# A nanobody against a Gilliamella single-stranded DNA-binding protein

The surface this nanobody covers has two parts: a stretch of strands bearing hydrophobic side chains, and a neighboring helix rich in glutamate. The target is a single-stranded DNA-binding protein from an unclassified Gilliamella, possibly just one domain of it.

Target sequence: MKNRVNLIGRLGKDAQLIITKNDSFMLAFSVATGGNKTLWHDVVFFNEEKIEKLESFLKKGALVDIEGYLNPREYERGGNTYKTCSVVANKILILDKPKDKEQPANIEQHHEYTSSINDVTIYDDDIPF

Starting nanobody: QVQLVESGGGSVQAGGSLRLSCAASGVTSRIFIMGWFRQAPGKQREFVAAIVVKSGSTYYADSVKGRFTITRDNAKNTMYLQMDSLKPEDTAVYYCNAFAKGSSGPSVKYWGQGTQVTVSS

This is the structural model for those sequences.
Amino acid sequence: MKNRVNLIGRLGKDAQLIITKNDSFMLAFSVATGGNKTLWHDVVFFNEEKIEKLESFLKKGALVDIEGYLNPREYERGGNTYKTCSVVANKILILDKPKDKEQPANIEQHHEYTSSINDVTIYDDDIPF
Amino acid sequence: QVQLVESGGGSVQAGGSLRLSCAASGVTSRIFIMGWFRQAPGKQREFVAAIVVKSGSTYYADSVKGRFTITRDNAKNTMYLQMDSLKPEDTAVYYCNAFAKGSSGPSVKYWGQGTQVTVSS
């Protein structure tokens, strides 16, 4: 059986640090993908030790490469059943850091990656996963 | 292996201010996140604020944004919560919390004993 998701996209706002029911910390954020039609994906990341390394880079406009899996679930509210789905990230790679600049969503930057090897190699990024 | 002691609680009228302190002792070099939680009578414990030790990034519950400020003095291993524009709804026992890296396992959580904050209207 296989459940894998890979996303490359930008954060629409800063990641939130959230307390789980087990009194642990996780990061939660939304990632925008797609061209003319923006698709938003809710992402959660549970590795507390790596949160310290990642949280300051997961800001509005950051470009990330996410590897994880889909986590669909149902919940009850007001007597109704609702469905939601998130991506549980196993690995997050920061492709474009917003360290000294805040960038609007979707601005790549054009770097695009261009083929520029630089963007792909994540020059300042030493987050291992 | 880490002990957390809160202080600075007390009673104040609505609109007033208090500053809570949380002193950490023991093996504090592994602490990477500290935070504040509160529990009002008859309610579940709720998150108030957190600070990431290395980066200094701060995070707040919506109910306290703009009124509360979390800071940390790394040299003293002490975290503070400045609470301004206090409301009766802020009445609760406030708990300090710390997350520390485990030596060979997952993170370990530590809790203080709590300090009472009472805001009268």
């Amino acid at each position: 059986m296989k459940n894998r998701v890979n996303l490359i996209g930008r954060l629409g706002k800063d990641a939130q640090l959230i307390i789980t029911k087990n009194d642990s910390f996780m990061l939660a954020f939304s990632v925008a993908t797609g061209g003319n039609k923006t698709l938003w994906h809710d992402v959660v990341f549970f590795n507390e030790e790596k949160i310290e390394k990642l949280e300051s880079f997961l800001k509005k406009g950051a470009l990330v490469d996410i590897e994880g899996y889909l986590n669909p679930r149902e919940y009850e509210r007001g007597g109704n059943t609702y469905k939601t789905c998130s991506v549980v990230a196993n690995k997050i790679l920061i492709l474009d850091k917003p360290k000294d600049k805040e960038q609007p969503a979707n601005i790549e930057q054009h770097h695009e990656y261009t083929s520029s090897i630089n963007d792909v190699t994540i020059y300042d990024d030493d987050i291992p996963f | 292996q880490v002990q957390l002691v809160e202080s600075g609680g007390g009673s104040v009228q609505a609109g007033g201010s208090l500053r809570l302190s949380c002193a950490a002792s023991g093996v504090t070099s592994r602490i990477f996140i500290m935070g504040w939680f509160r529990q009002a009578p008859g309610k579940q414990r709720e998150f108030v604020a957190a600070i990431v030790v290395k980066s200094g990034s701060t995070y707040y519950a919506d109910s306290v944004k703009g009124r509360f400020t979390i800071t940390r003095d790394n040299a003293k291993n002490t975290m503070y919560l400045q609470m301004d524009s206090l409301k009766p709804e802020d009445t609760a026992v406030y708990y300090c919390n710390a997350f520390a890296k485990g030596s060979s396992g997952p993170s370990v959580k530590y809790w203080g004993q709590g300090t009472q904050v009472t805001v009268s209207s």

Numbering is sequential along each chain and follows no antibody scheme. All structures here are predicted, and every verdict on binding is calculated from them, not measured.

At the start, the binder's framework residues F37 and F47 lie against target I19, while binder I33, A50 and F99 surround target F25. CDR2 and CDR3 meet the helix at target E48, E49, E52 and E55. Each round modifies the reference, the best design so far.

## The CDR2 and CDR3 loops

Round 1 applies S55T/S57E/Y59E/G105R to the starting binder and is computed to be strongly unfavorable. In the reference, binder S55, S57 and Y59 all hydrogen-bond to target E55. The variant cannot be placed reliably. Two new carboxylates near that glutamate may repel it, although no single edit can be blamed.

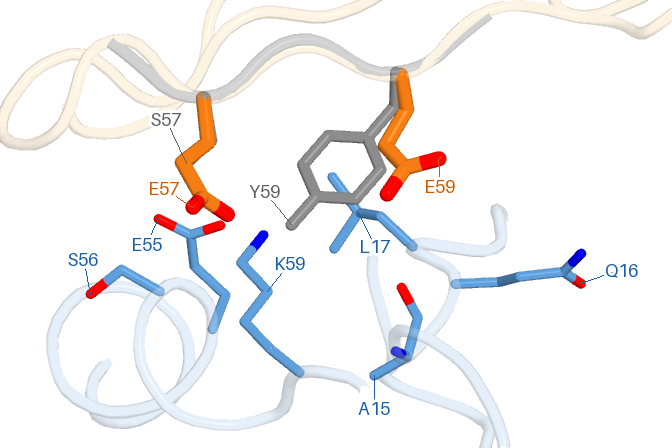
Y59E and S57E, laid onto the earlier pose near target L17, E55 and K59, with old side chains gray, new ones orange and target residues blue. Throughout, dashed lines are the polar contacts of just the one model drawn; only those that persist from model to model count as bonds in the text.

In round 2, S55R/P106L is predicted to be harmful. Binder S55 loses the hydroxyl that bonds to target E55, while P106 only grazes target E49. Arginine might seem suited to an acidic helix, but its length could be a poor substitute for serine's short reach. With no dependable pose, this remains a guess.

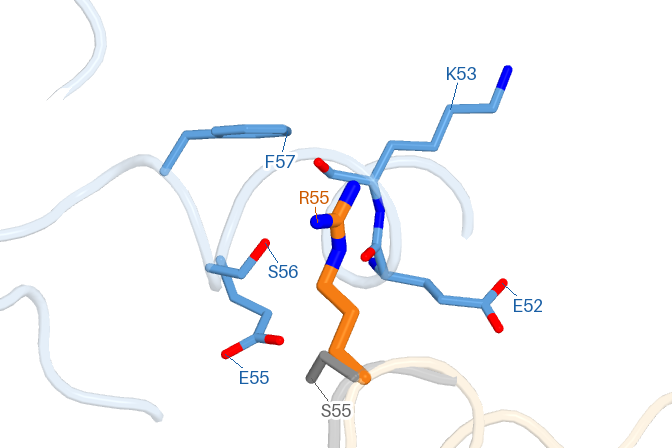
S55R, laid onto the earlier pose near target E52, E55 and S56.

Round 3 combines F99L/K101Y/G105D/K109R, is computed to be favorable, and becomes the reference. Binder L99 keeps phenylalanine's contact with target E48 but leaves S24 and F25, and binder F47 now reaches F25. Binder Y101 trades a salt bridge to target E52 for a hydrogen bond and rests against E49.

Binder R109 shifts its backbone hydrogen bond from target N22 to D23 and gains a salt bridge with E48, a double role suited to arginine's broad guanidinium group. Binder D105 stays peripheral, and K54 gains a backbone hydrogen bond with target E52. The credit belongs to the edits as a set.

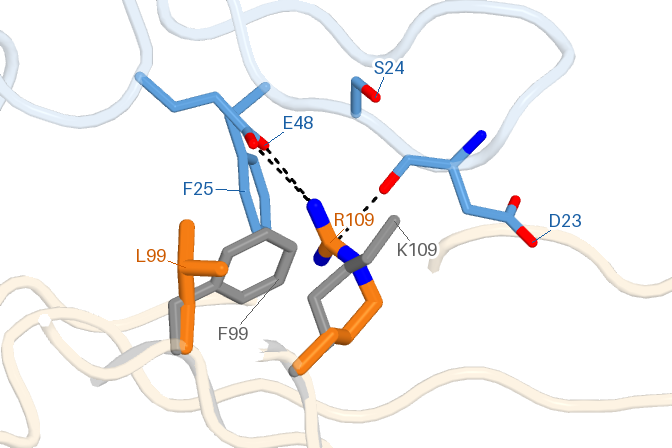
K109R and F99L near target D23, S24, F25 and E48, with the old binder laid onto the new pose.

## Binder position 57 and the target helix

Round 4 makes the single edit S57D, which is predicted to be helpful and is carried forward. The serine's hydrogen bond to target E55 gives way to a salt bridge with target K59. The aspartate also sits against E55, a like charge, so the new ion pair apparently outweighs that repulsion.

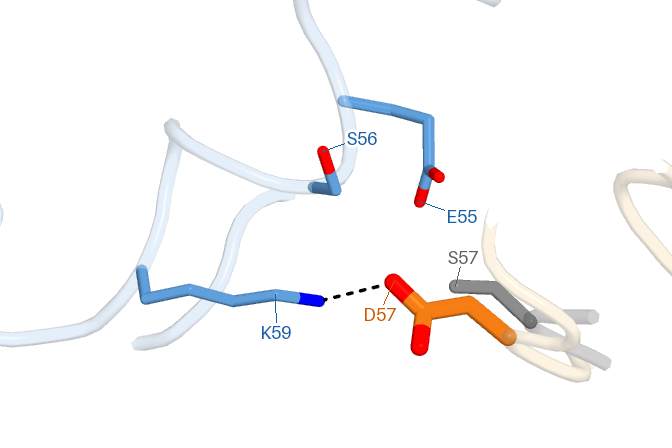
S57D beside target E55, S56 and K59.

D57S/P106T, in round 5, is predicted to be harmless but no real gain, and the reference stays. Binder S57 recovers its hydrogen bond to target E55 and gives up the bridge to K59. Binder T106, like proline, only brushes target E49, while binder L99 picks up F25. Either the advantage of aspartate is modest or the threonine compensates for its loss.

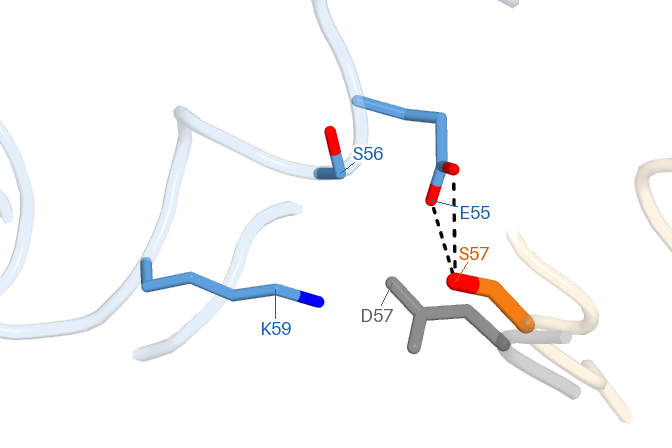
D57S beside target E55, S56 and K59.

Round 6 reverses the charge with D57R, and the result is computed to be highly unfavorable. Binder R57 forms a salt bridge with target E55 and a hydrogen bond to its backbone, but now brings a positive charge close to target K59. Set beside serine and aspartate, this suggests that the site prefers a short side chain compatible with the lysine. A new salt bridge need not mean a better interface.

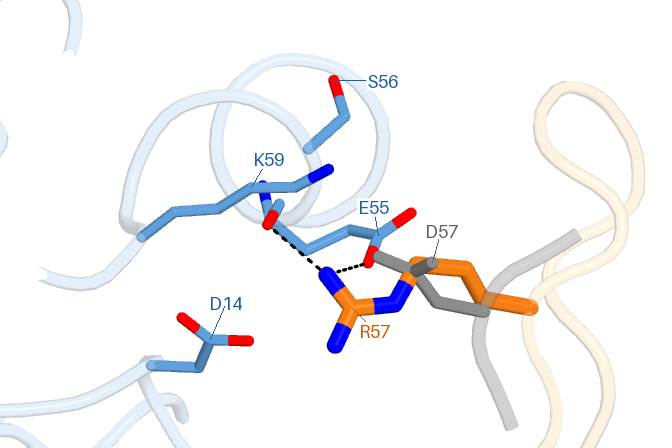
D57R among target D14, E55, S56 and K59.

## The CDR2 face and its neighbors

Round 7 tries S55L/Y59F, a pair predicted to be very harmful. Each edit removes a binder hydroxyl that bonds to target E55. Phenylalanine keeps the ring that Y59 lays against target Q16 and L17, yet no trustworthy pose emerges. Leaving the carboxylate without these partners is a plausible cost.

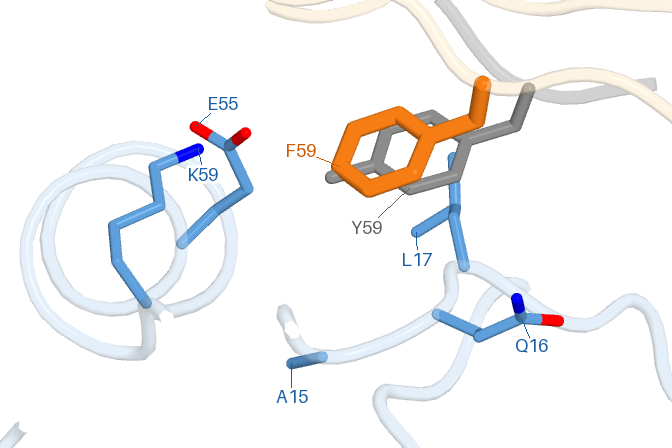
Y59F near target Q16, L17 and E55.

For round 8, F32Q/V53I/Y59E/Y101R is computed to be strongly unfavorable. Three aromatic binder residues go at once: F32 from target E48 and E52, Y59 from Q16, L17 and E55, and Y101 from E49 and E52. Binder V53 is marginal to the interface. The variant's placement is uncertain, but flexible polar chains may cover these surfaces less well than rings do.

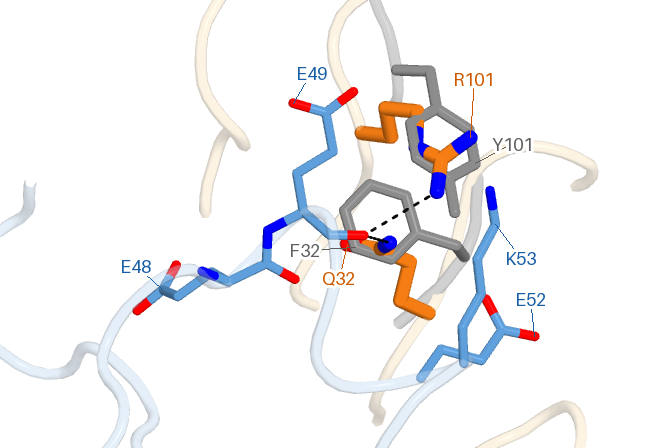
F32Q and Y101R near target E48, E49 and E52.

Round 9 introduces V52I/P106T, which is predicted to be helpful and becomes the reference. Binder I52 touches target E52 and E55 just as valine does, and T106 remains at the fringe of E49. The extra carbon at position 52 may fit more snugly against the glutamates' nonpolar stems. The contacts themselves do not explain the gain, and neither edit is tested alone.

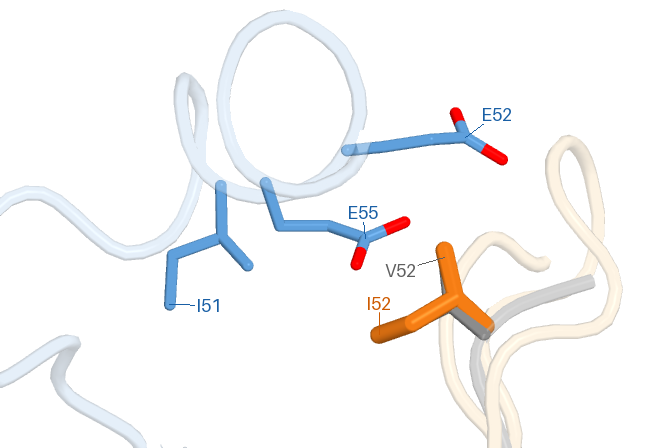
V52I next to target I51, E52 and E55.

Y59R, alone in round 10, is computed to be markedly unfavorable. Binder R59 keeps contact with target L17 and bonds to its backbone, but loses tyrosine's contact with Q16 and hydrogen bond to E55. Binder I52 exchanges target E52 for L17, and binder F37 comes away from target I19 and F25. The tyrosine thus seems to help seat the whole face by spanning strand and helix.

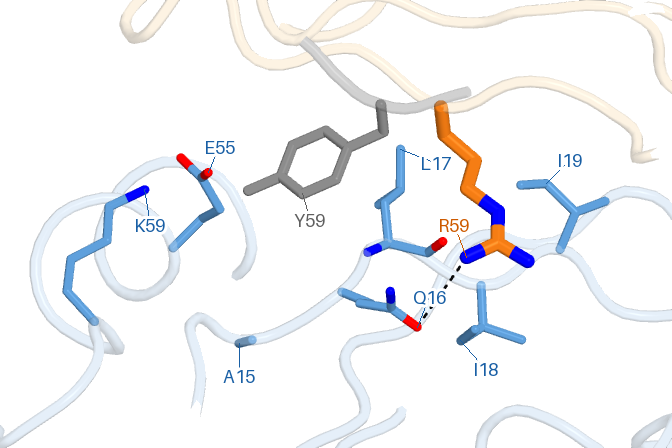
Y59R near target Q16, L17, I19 and E55.

In round 11, S55G/D57W/Y101W/R109K is predicted to be severely harmful. The edits remove the side chains that link binder S55 to target E55 and binder D57 to target K59. They also enlarge the ring beside target E49 and E52 and replace the arginine spanning D23 and E48. Lost polar bonds and added bulk could both matter, and there is no credible pose to help separate them.

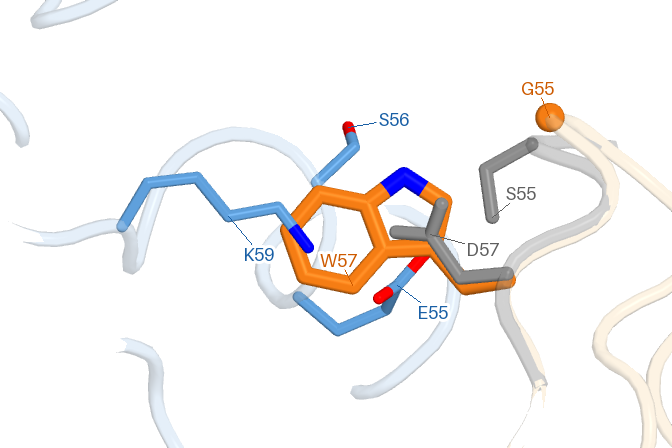
D57W and S55G, laid onto the earlier pose near target E55, S56 and K59.

Round 12 pairs Y59I/T106Y and is computed to be very unfavorable. Binder I59 retains target L17 but reaches neither Q16 nor E55, while Y106 hardly meets the target. Binder F37 loses target F25 and binder S107 loses E49, despite new contacts made by binder F32 and I52. The echo of round 10 suggests that touching L17 is not enough at position 59, though Y106 may contribute.

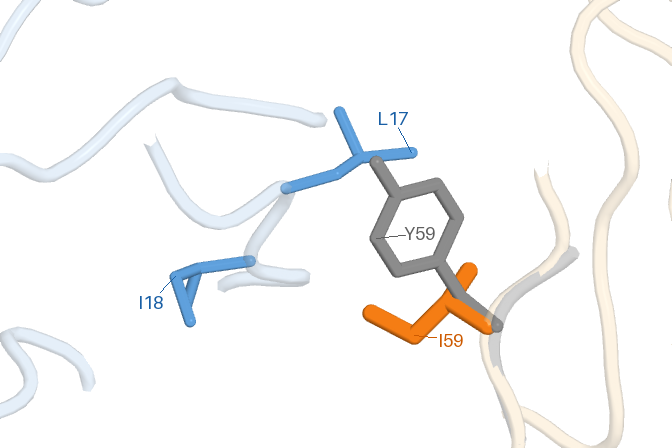
Y59I near target L17 and I18, with the old binder laid onto the new pose.

## Around target F25 and the helix

Round 13 trims one carbon with I33V, an edit predicted to be harmful. Binder V33 still meets target F25. However, binder S107 loses its backbone hydrogen bond and close contact with target E49, which binder F32 now touches. The smaller side chain may let the binder settle differently, at CDR3's expense.

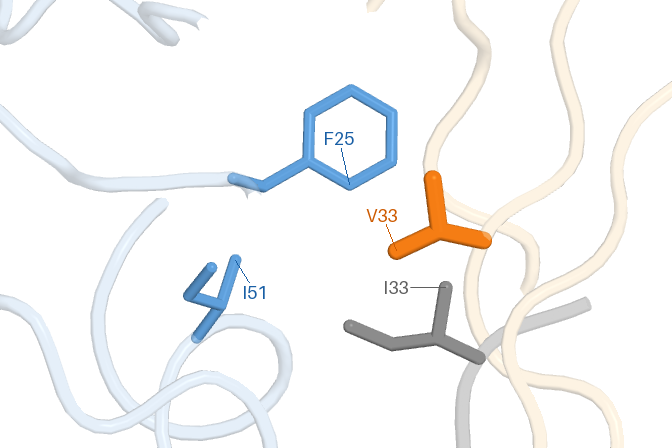
I33V beside target F25 and I51.

I52T/V53Q/K54M/L99A, in round 14, is computed to be strongly unfavorable. In the reference, binder I52 and K54 lie along target E52, I52 also meets E55, and L99 covers E48. The variant has no well-defined pose. Smaller side chains at 52 and 99 and the loss of lysine's charge could each loosen the fit to the acidic helix.

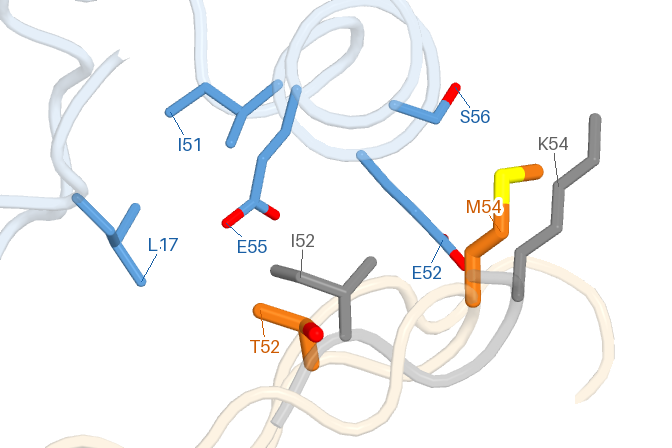
I52T and K54M near target I51, E52 and E55.

Round 15 makes Y101F/S107G and is predicted to be very harmful. The edits strip the hydroxyls through which binder Y101 bonds to target E52 and binder S107 to target E48. Glycine may also make CDR3 more flexible. The model cannot settle on a pose, but as in round 7, the poor result accompanies the removal of hydrogen-bond donors facing glutamates.

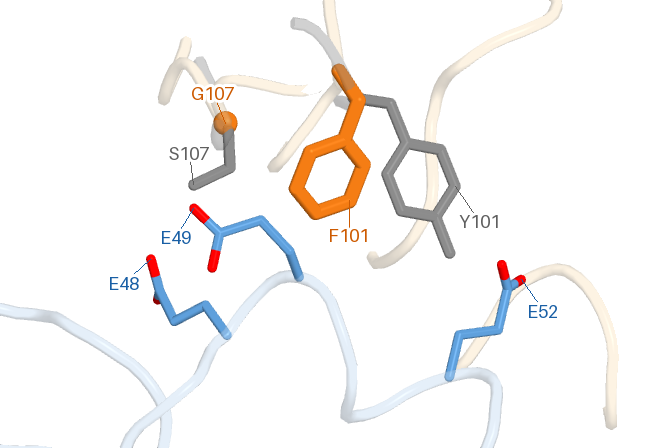
Y101F and S107G, laid onto the earlier pose near target E48, E49 and E52.

In round 16, A50D/D105N is computed to be highly unfavorable. Binder A50 sits against target F25, whereas D105 only skims target E49 and K50. No reliable pose is found. The likelier cause is the carboxylate at position 50, since burying a charge against an aromatic ring is costly.

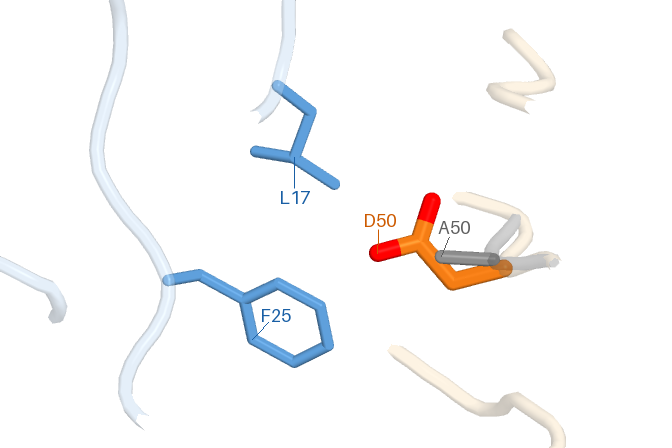
A50D, laid onto the earlier pose near target L17 and F25.

## The interface as a whole

The best design is the reference from round 9, carrying V52I/S57D/F99L/K101Y/G105D/P106T/K109R. Its interface is modelled with confidence and is computed to be far more favorable than the starting one.

Final nanobody: QVQLVESGGGSVQAGGSLRLSCAASGVTSRIFIMGWFRQAPGKQREFVAAIIVKSGDTYYADSVKGRFTITRDNAKNTMYLQMDSLKPEDTAVYYCNALAYGSSDTSVRYWGQGTQVTVSS

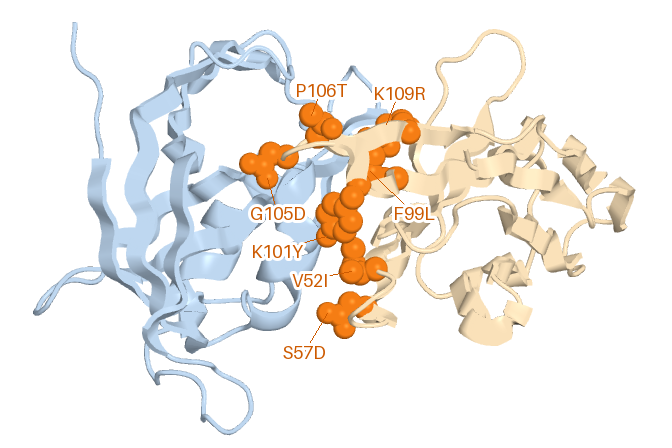
The final complex, with the target pale blue, the binder pale orange and side chains that differ from the start as orange spheres.

Over target I19 and F25, the predictions favor a nonpolar surface built from binder I33, A50, F37 and F47, with isoleucine preferred to valine at 33. Along the helix, they favor binder F32, I52 and L99 against the glutamate stems, and hydroxyls at binder S55, Y59, Y101 and S107 to meet the carboxylates. Tyrosine at 59 has direct support, while much of the rest is inferred from combined edits.

Charge is favored where it has a specific partner: binder D57 with target K59, binder R109 with target E48, and binder R45 with target D23. The predictions argue against removing the hydroxyls, placing a charge against target F25, or adding arginine to CDR2 merely because the helix is acidic.